Reading a nanobody interface with a Rhodospirillales hemin receptor

A phenylalanine at the end of a helix is the landmark of this site on a hemin receptor from Rhodospirillales. Two binding loops of the starting nanobody, CDR1 and CDR3, meet around it. The structures here are predictions, and every outcome is calculated from their interfaces, with nothing measured in a laboratory.

Target sequence: MDQSDAYDDELPAGIGPHEGRELELMLAGEKPLAMFNDDLPEGMEPPEIAFDPYMAEGRFAKGEVVMPAPGFKNERLRYYFYALPGEEWRTARMIEILRGLIEQHLPTTPELETETGRLLGYDDADIQVFLDRFFRPEK

Starting nanobody: EVQLVESGGGLVQPGGSLTLSCAASGFTISNANSAWYRQAPGKKRELVAFIGTDGSTSYMDSVKGRFTISRDNAKNSVYLQMNSLRAEDTAVYYCAAEGPFSGLKSWGQGTLVTVSS

A model of the two together, with the target as the first chain:
């Protein structure tokens, strides 16, 4: 199956191609930034456990921010990030975006999701496939 | 504009059942990880049930076997079937969905479930 497949569903429906693969892609140098938060299903192991051992090896730069939990007064949620060395600016920019969405209640947009996808290391073709499916009801 | 609207809450007796609905507009629900959360007065928000875009599901321990999350892609909706309800399940229930890359959950306004005799 060639990579230019314009047919439906080249990528798994609704699952980003990096989800579940963030650590492997970052260790391979193929993903510059991963973002997580503490809002996990009960019993799910936090990704932090798998990533943090590599901090001692200098493989990642970790960033964190605590923000109001959307929709709940007086609740707070930690977001944390792992960036490849030299890519820490991506963490700072992602935090700015999150502040707009979370603290200023700005709605997400195709443009904002495009920037977010680029910060996370998705290529533009993959980003466009997910945006087309997410923001348009056809397909 | 991305919107989620919850419905189906109400007053029910212990042991009863309710179905909560979450209608999505402005995006395709099957392309978003979705969840139900709840918050009782004076308590922390709890993640009750999760459904991934791949159809995988997970539940908090206290609701396993009693609650079922599901998705109807044709109706662009997510549901929470709640059976064997208990007083401890009394809360405002919120539907949430993630954006494709931002990870930000969009939230509905909440629907109140009261379990009382």
């Amino acid at each position: 199956m060639d990579q230019s497949d314009a047919y439906d569903d080249e990528l798994p429906a609704g699952i980003g191609p990096h989800e579940g693969r963030e650590l492997e892609l970052m260790l391979a140098g193929e993903k510059p930034l991963a973002m997580f938060n503490d809002d996990l299903p009960e019993g799910m192991e936090p990704p932090e456990i798998a990533f943090d051992p590599y901090m001692a090896e200098g493989r990642f730069a970790k960033g964190e921010v605590v923000m109001p939990a959307p929709g709940f007064k007086n609740e707070r949620l930690r977001y944390y990030f792992y960036a490849l060395p030299g890519e820490e600016w991506r963490t700072a920019r992602m935090i700015e975006i999150l502040r707009g969405l979370i603290e200023q209640h700005l709605p997400t947009t195709p443009e904002l999701e495009t920037e977010t996808g680029r910060l996370l290391g998705y290529d533009d073709a993959d980003i466009q496939v997910f945006l087309d499916r997410f923001f348009r009801p056809e397909k | 504009e991305v919107q989620l609207v919850e419905s189906g809450g109400g007053l029910v007796q212990p042991g009863g059942s309710l179905t909560l609905s979450c209608a999505a507009s402005g995006f395709t629900i099957s392309n978003a990880n979705s969840a139900w959360y709840r918050q009782a007065p004076g308590k922390k928000r709890e993640l009750v049930a999760f459904i991934g875009t791949d159809g995988s599901t997970s539940y908090m321990d206290s609701v396993k076997g009693r609650f079922t999350i599901s998705r109807d892609n044709a109706k662009n909706s997510v549901y929470l079937q709640m059976n064997s309800l208990r007083a401890e399940d009394t809360a405002v229930y919120y539907c949430a969905a993630e954006g494709p890359f931002s990870g930000l959950k969009s939230w509905g306004q909440g629907t109140l479930v009261t379990v009382s005799s």

Residues are numbered sequentially along each chain, without an antibody scheme, and all swaps are in the nanobody. The landmark is target F134, flanked by nanobody F27 and P100. Nearby, nanobody F101 lies among target E113, T116, G117, Y122, I127 and F130, while the framework meets target loops at D39 and F72. Each variant is made from the current lead and compared with it, beginning with the starting design.

P100A, in CDR3, is predicted to be harmless, with no real change in rank. Proline rests against target E113 and F134. Alanine keeps both and adds F130, although nanobody F101 stops nestling against E113. The proline ring appears dispensable, but the swap offers no advantage and is not kept.

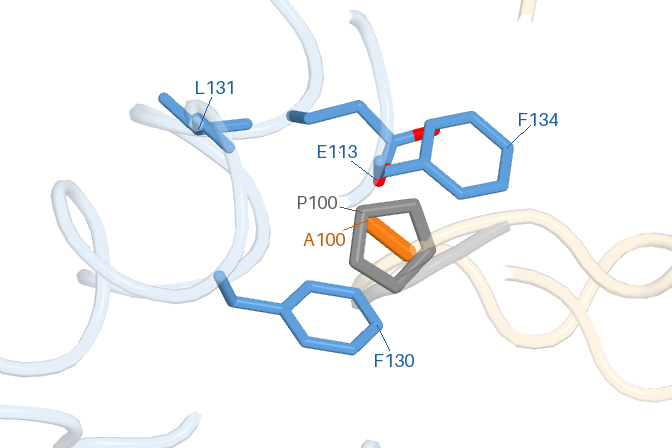
P100A is shown with target E113, F130, L131 and F134, with the old side chain gray, the new one orange and target residues blue. In every panel, a dashed line is a polar contact in that particular model; the description keeps to bonds found in a majority of the models.

G26R in CDR1 and F50Y in CDR2 together rank level with the current lead. Glycine only grazes target F134 and F135, and arginine is similarly loose beside F134, R136 and E138. Tyrosine hydrogen-bonds to target E19, where phenylalanine has no steady partner. Nanobody T28 also gains a hydrogen bond to target R136, and nanobody A32 meets F134. Added contacts need not improve a design, and neither swap is retained.

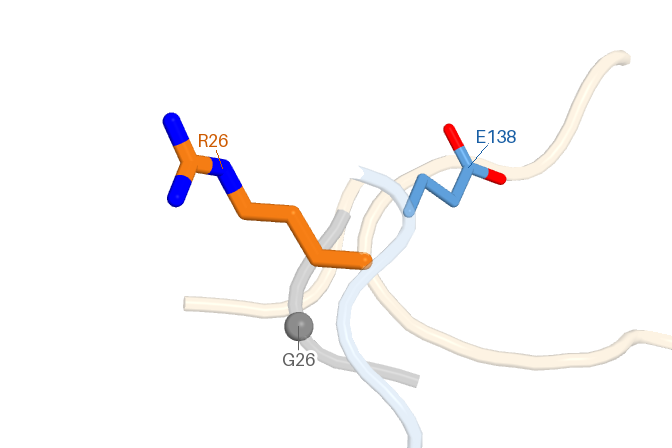
G26R is shown with target E138.

N31A, in CDR1, ranks better and becomes the current lead. Asparagine hydrogen-bonds to both the backbone and side chain of target R133. Alanine gives up those bonds, stays against R133 and also touches F134. A methyl group may suit this aromatic neighbor better than an amide, which must shed water to bind. A salt bridge also appears between nanobody R45 and target E75, so the benefit may not be wholly local.

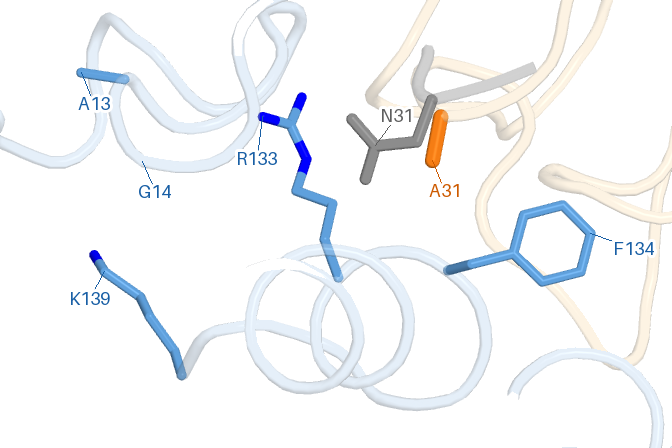
N31A is shown among target A13, G14, R133, F134 and K139.

F27R with S30K, both in CDR1, ranks worse and is set aside. Arginine keeps the phenylalanine's contact with target F134 and reaches F135, while lysine lies along target R133 without serine's hydrogen bond. Nanobody T28 loses its backbone bond to F134, nanobody F101 loses target L131, and nanobody D54 approaches the similarly charged target E19. Placing positive charges near R133 may contribute, but neither swap can be blamed alone.

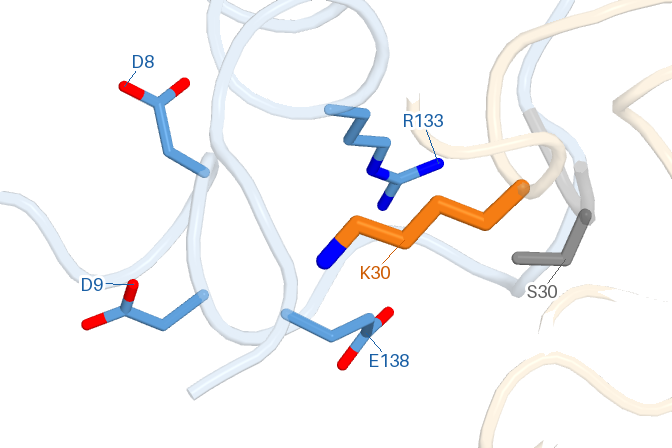
S30K is shown with target D8, D9, R133 and E138.

L104G, in CDR3, is predicted to be harmless. Leucine sits against L101 and I102 on a target helix, whereas glycine merely brushes target L98 and L101. Losing this hydrophobic contact leaves the rank about the same, suggesting that the patch is secondary. The current lead keeps leucine.

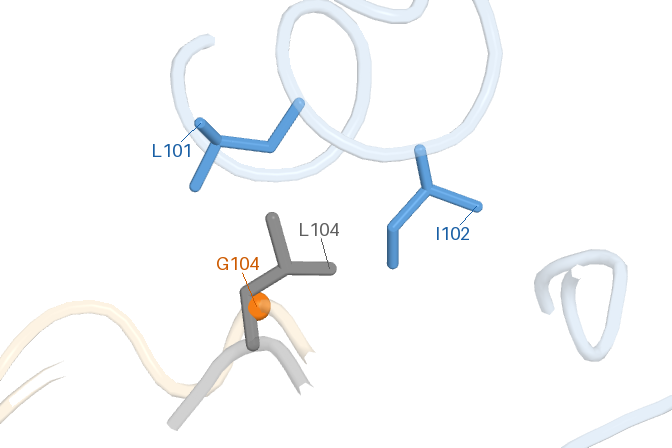
L104G is shown beside target L101 and I102.

The CDR2 swap S58M leaves the ranking essentially unchanged. Serine hardly reaches target P41, while the longer, nonpolar methionine settles against P41 and M44. Covering more of this surface brings no predicted benefit, so serine stays.

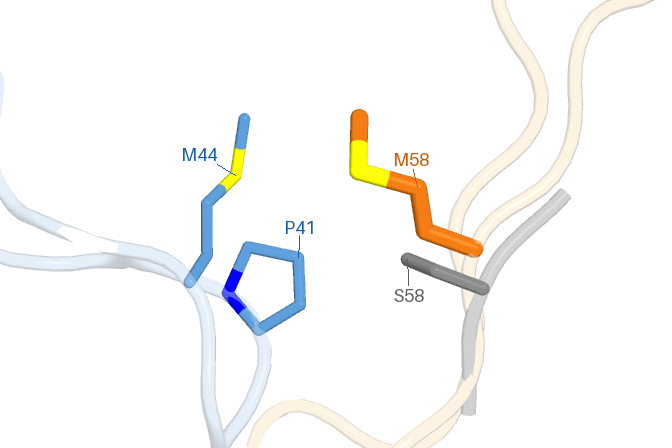
S58M is shown with target P41 and M44.

The pair G26Y and S58Y is predicted to be helpful, and both swaps enter the current lead. Glycine 26 has no steady target contact in the preceding lead. Tyrosine there makes a backbone-to-backbone hydrogen bond with target R136 and lies against E138 and K139 in the target's tail, with nanobody S25 also meeting K139. At 58, tyrosine turns a glancing contact with target P41 into a close one and hydrogen-bonds to the backbone of E42, although nanobody L47 loses target L40. Broad rings with polar tips plausibly suit these partly charged loops, but this variant cannot divide the credit.

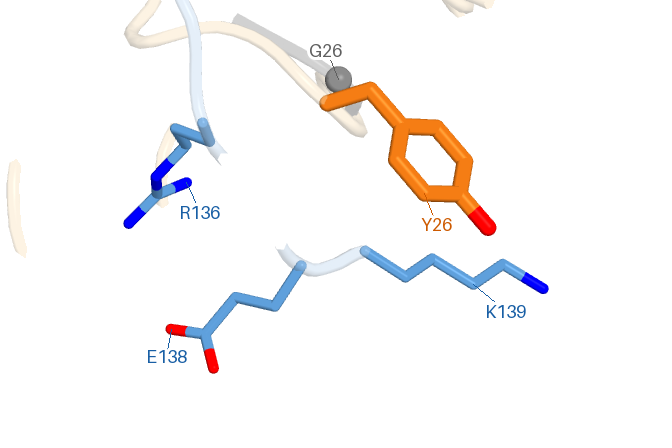
G26Y is shown with target R136, E138 and K139.

Combining T28E and A32T in CDR1 is predicted to be harmful, and the pair is dropped. Glutamate retains the backbone bond to target F134 and forms a salt bridge with R136, but loses threonine's hydrogen bond to the backbone of target R133. Position 32 touches F134 with either side chain. Nanobody S25 and Y26 both lose target K139. The salt bridge apparently fails to offset these losses, though the bulkier residue at 32 could also be responsible.

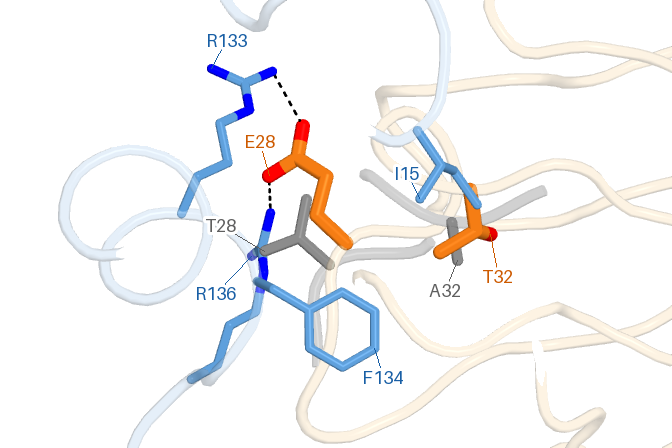
T28E and A32T are shown with target I15, R133, F134 and R136.

F27E ranks far worse. Phenylalanine lies against target F134, whereas glutamate leaves it for R136, making a salt bridge and a backbone hydrogen bond. The pose shifts, and nanobody Y26 loses its own backbone bond to R136 and, along with S25, its contact with target K139. New contacts from nanobody V2 and Y26 do not rescue the variant. The likely lesson is that charge pairing cannot replace the aromatic contact with F134, and F27 stays.

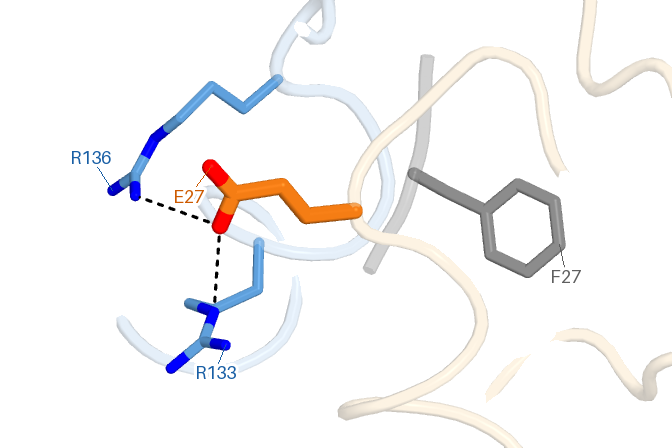
F27E is shown with target R133 and R136, with the old binder laid onto the new pose.

With G99A, in CDR3, the design ranks better, and the swap is carried forward. Glycine lightly touches target E113 and F134. Alanine does the same and just reaches T108, while nanobody W107 gains contact with target G71. These small changes hardly explain the result. Alanine allows fewer backbone shapes than glycine, so it may steady the loop.

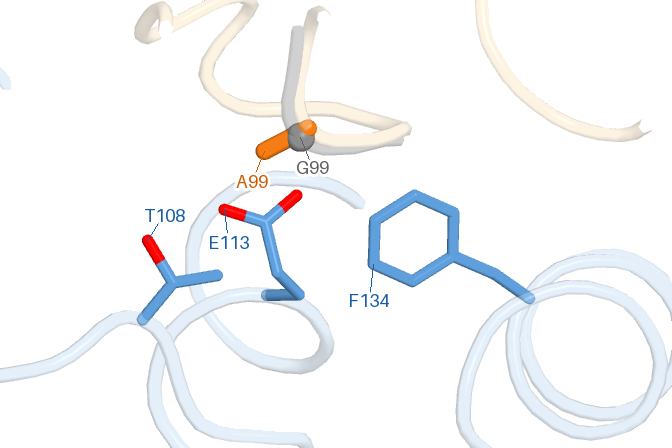
G99A is shown among target T108, E113 and F134.

T28L together with S102F is predicted to be very harmful, and neither is kept. Leucine preserves the backbone bond to target F134 and rests on R133 and R136, but loses the hydrogen bond to R133's backbone. Serine 102 bonds to target E113 through both backbone and side chain, while phenylalanine only leans on E113 and T116. The pose shifts, and nanobody F101 also loses its backbone bond and close contact with E113. Depriving that carboxylate of its partners is probably costly, although the two swaps are not separated.

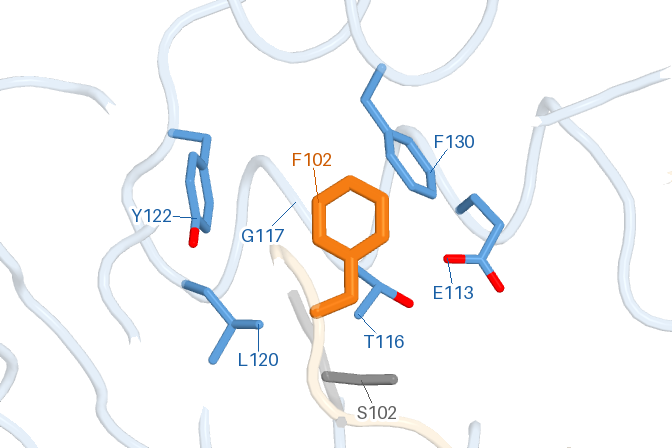
S102F is shown with target E113, T116, G117, L120, Y122 and F130, with the old binder laid onto the new pose.

E98S, in CDR3, ranks about the same and is not adopted. Both side chains only skim target F134, which is consistent with the charge here mattering little to the interface.

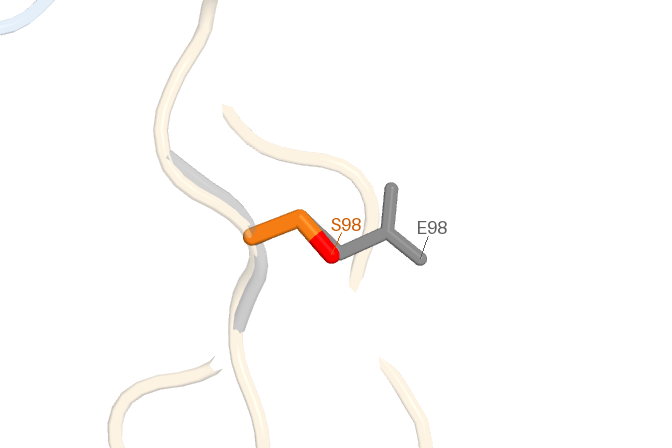
E98S is shown with no target residue near enough to draw.

Y58R is predicted to be harmless, with no gain, so tyrosine remains. Arginine gives up tyrosine's close contacts with target P41 and E42 and its bond to the E42 backbone, keeping only a faint touch on P41. Together with S58M, this suggests that position 58 is tolerant. It also points to G26Y as the likelier source of the paired tyrosines' benefit, though that swap is never tested alone.

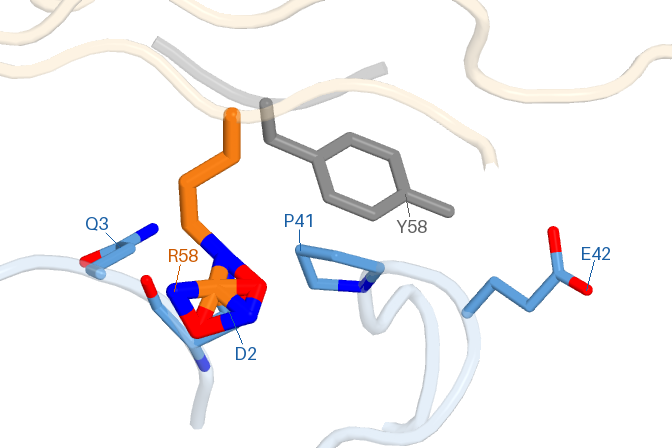
Y58R is shown with target D2, Q3, P41 and E42.

F27Y ranks worse and is rejected. Both rings lie against target F134, so the contacts do not explain the difference. The added hydroxyl may be awkward to accommodate. A preference for a wholly nonpolar ring would also fit the glutamate and arginine variants at this position.

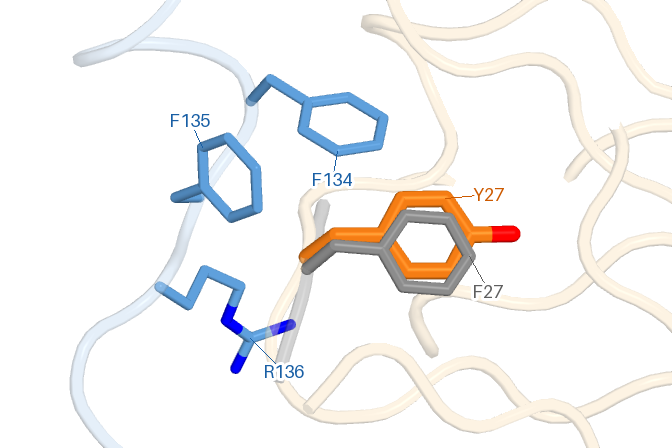
F27Y is shown with target F134, F135 and R136.

P100W ranks far worse, leaving the current lead unchanged. Tryptophan keeps proline's contacts with target E113 and F134 and adds T108 and F130, but the pose shifts. Nanobody F101 loses target L131, nanobody Y26 loses its backbone bond to target R136, and nanobody S25 parts from K139. Since alanine is tolerated here, excess bulk is a likelier cause than the loss of proline.

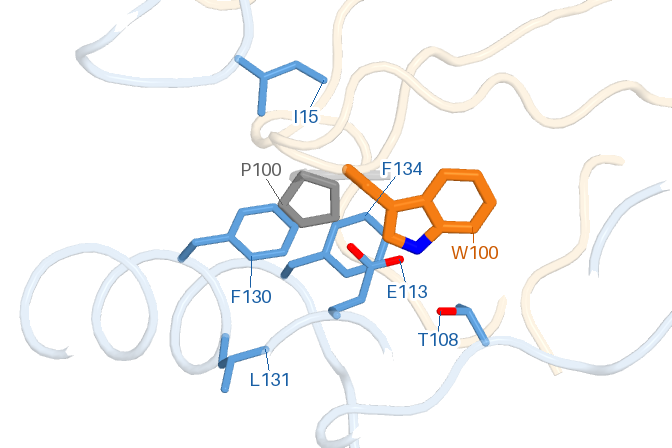
P100W is shown among target I15, T108, E113, F130, L131 and F134.

The best design overall carries G26Y, N31A, S58Y and G99A. It ranks far better than the start, and its interface is predicted with confidence.

Final nanobody: EVQLVESGGGLVQPGGSLTLSCAASYFTISAANSAWYRQAPGKKRELVAFIGTDGSTYYMDSVKGRFTISRDNAKNSVYLQMNSLRAEDTAVYYCAAEAPFSGLKSWGQGTLVTVSS

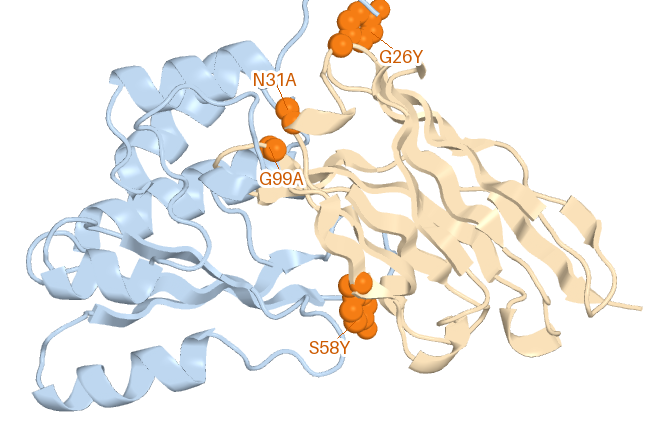
The whole final complex is shown with the target pale blue, the binder pale orange and the side chains that differ from the start as orange spheres.

The predictions favor a binder that surrounds target F134 with well-fitted nonpolar groups: phenylalanine at 27, alanine at 31 and 99, and a compact residue such as proline or alanine at 100. In the best model, nanobody F101 lies against the helices carrying target E113 and F130, though no variant replaces it. Small hydroxyl side chains appear to suit the polar positions, with nanobody T28 bonding to the backbone of target R133 and nanobody S102 to target E113, while tyrosine at 26 lies along the target's tail. The evidence for these three comes from paired swaps.

Nanobody positions 58, 98 and 104 tolerate the alternatives tried. The predictions disfavor charge or added polarity at 27, a bulky ring at 100, and replacing the hydroxyls at 28 and 102 together with large hydrophobic groups. Above all, they favor preserving the fit around target F134 and E113 over adding salt bridges to target R136.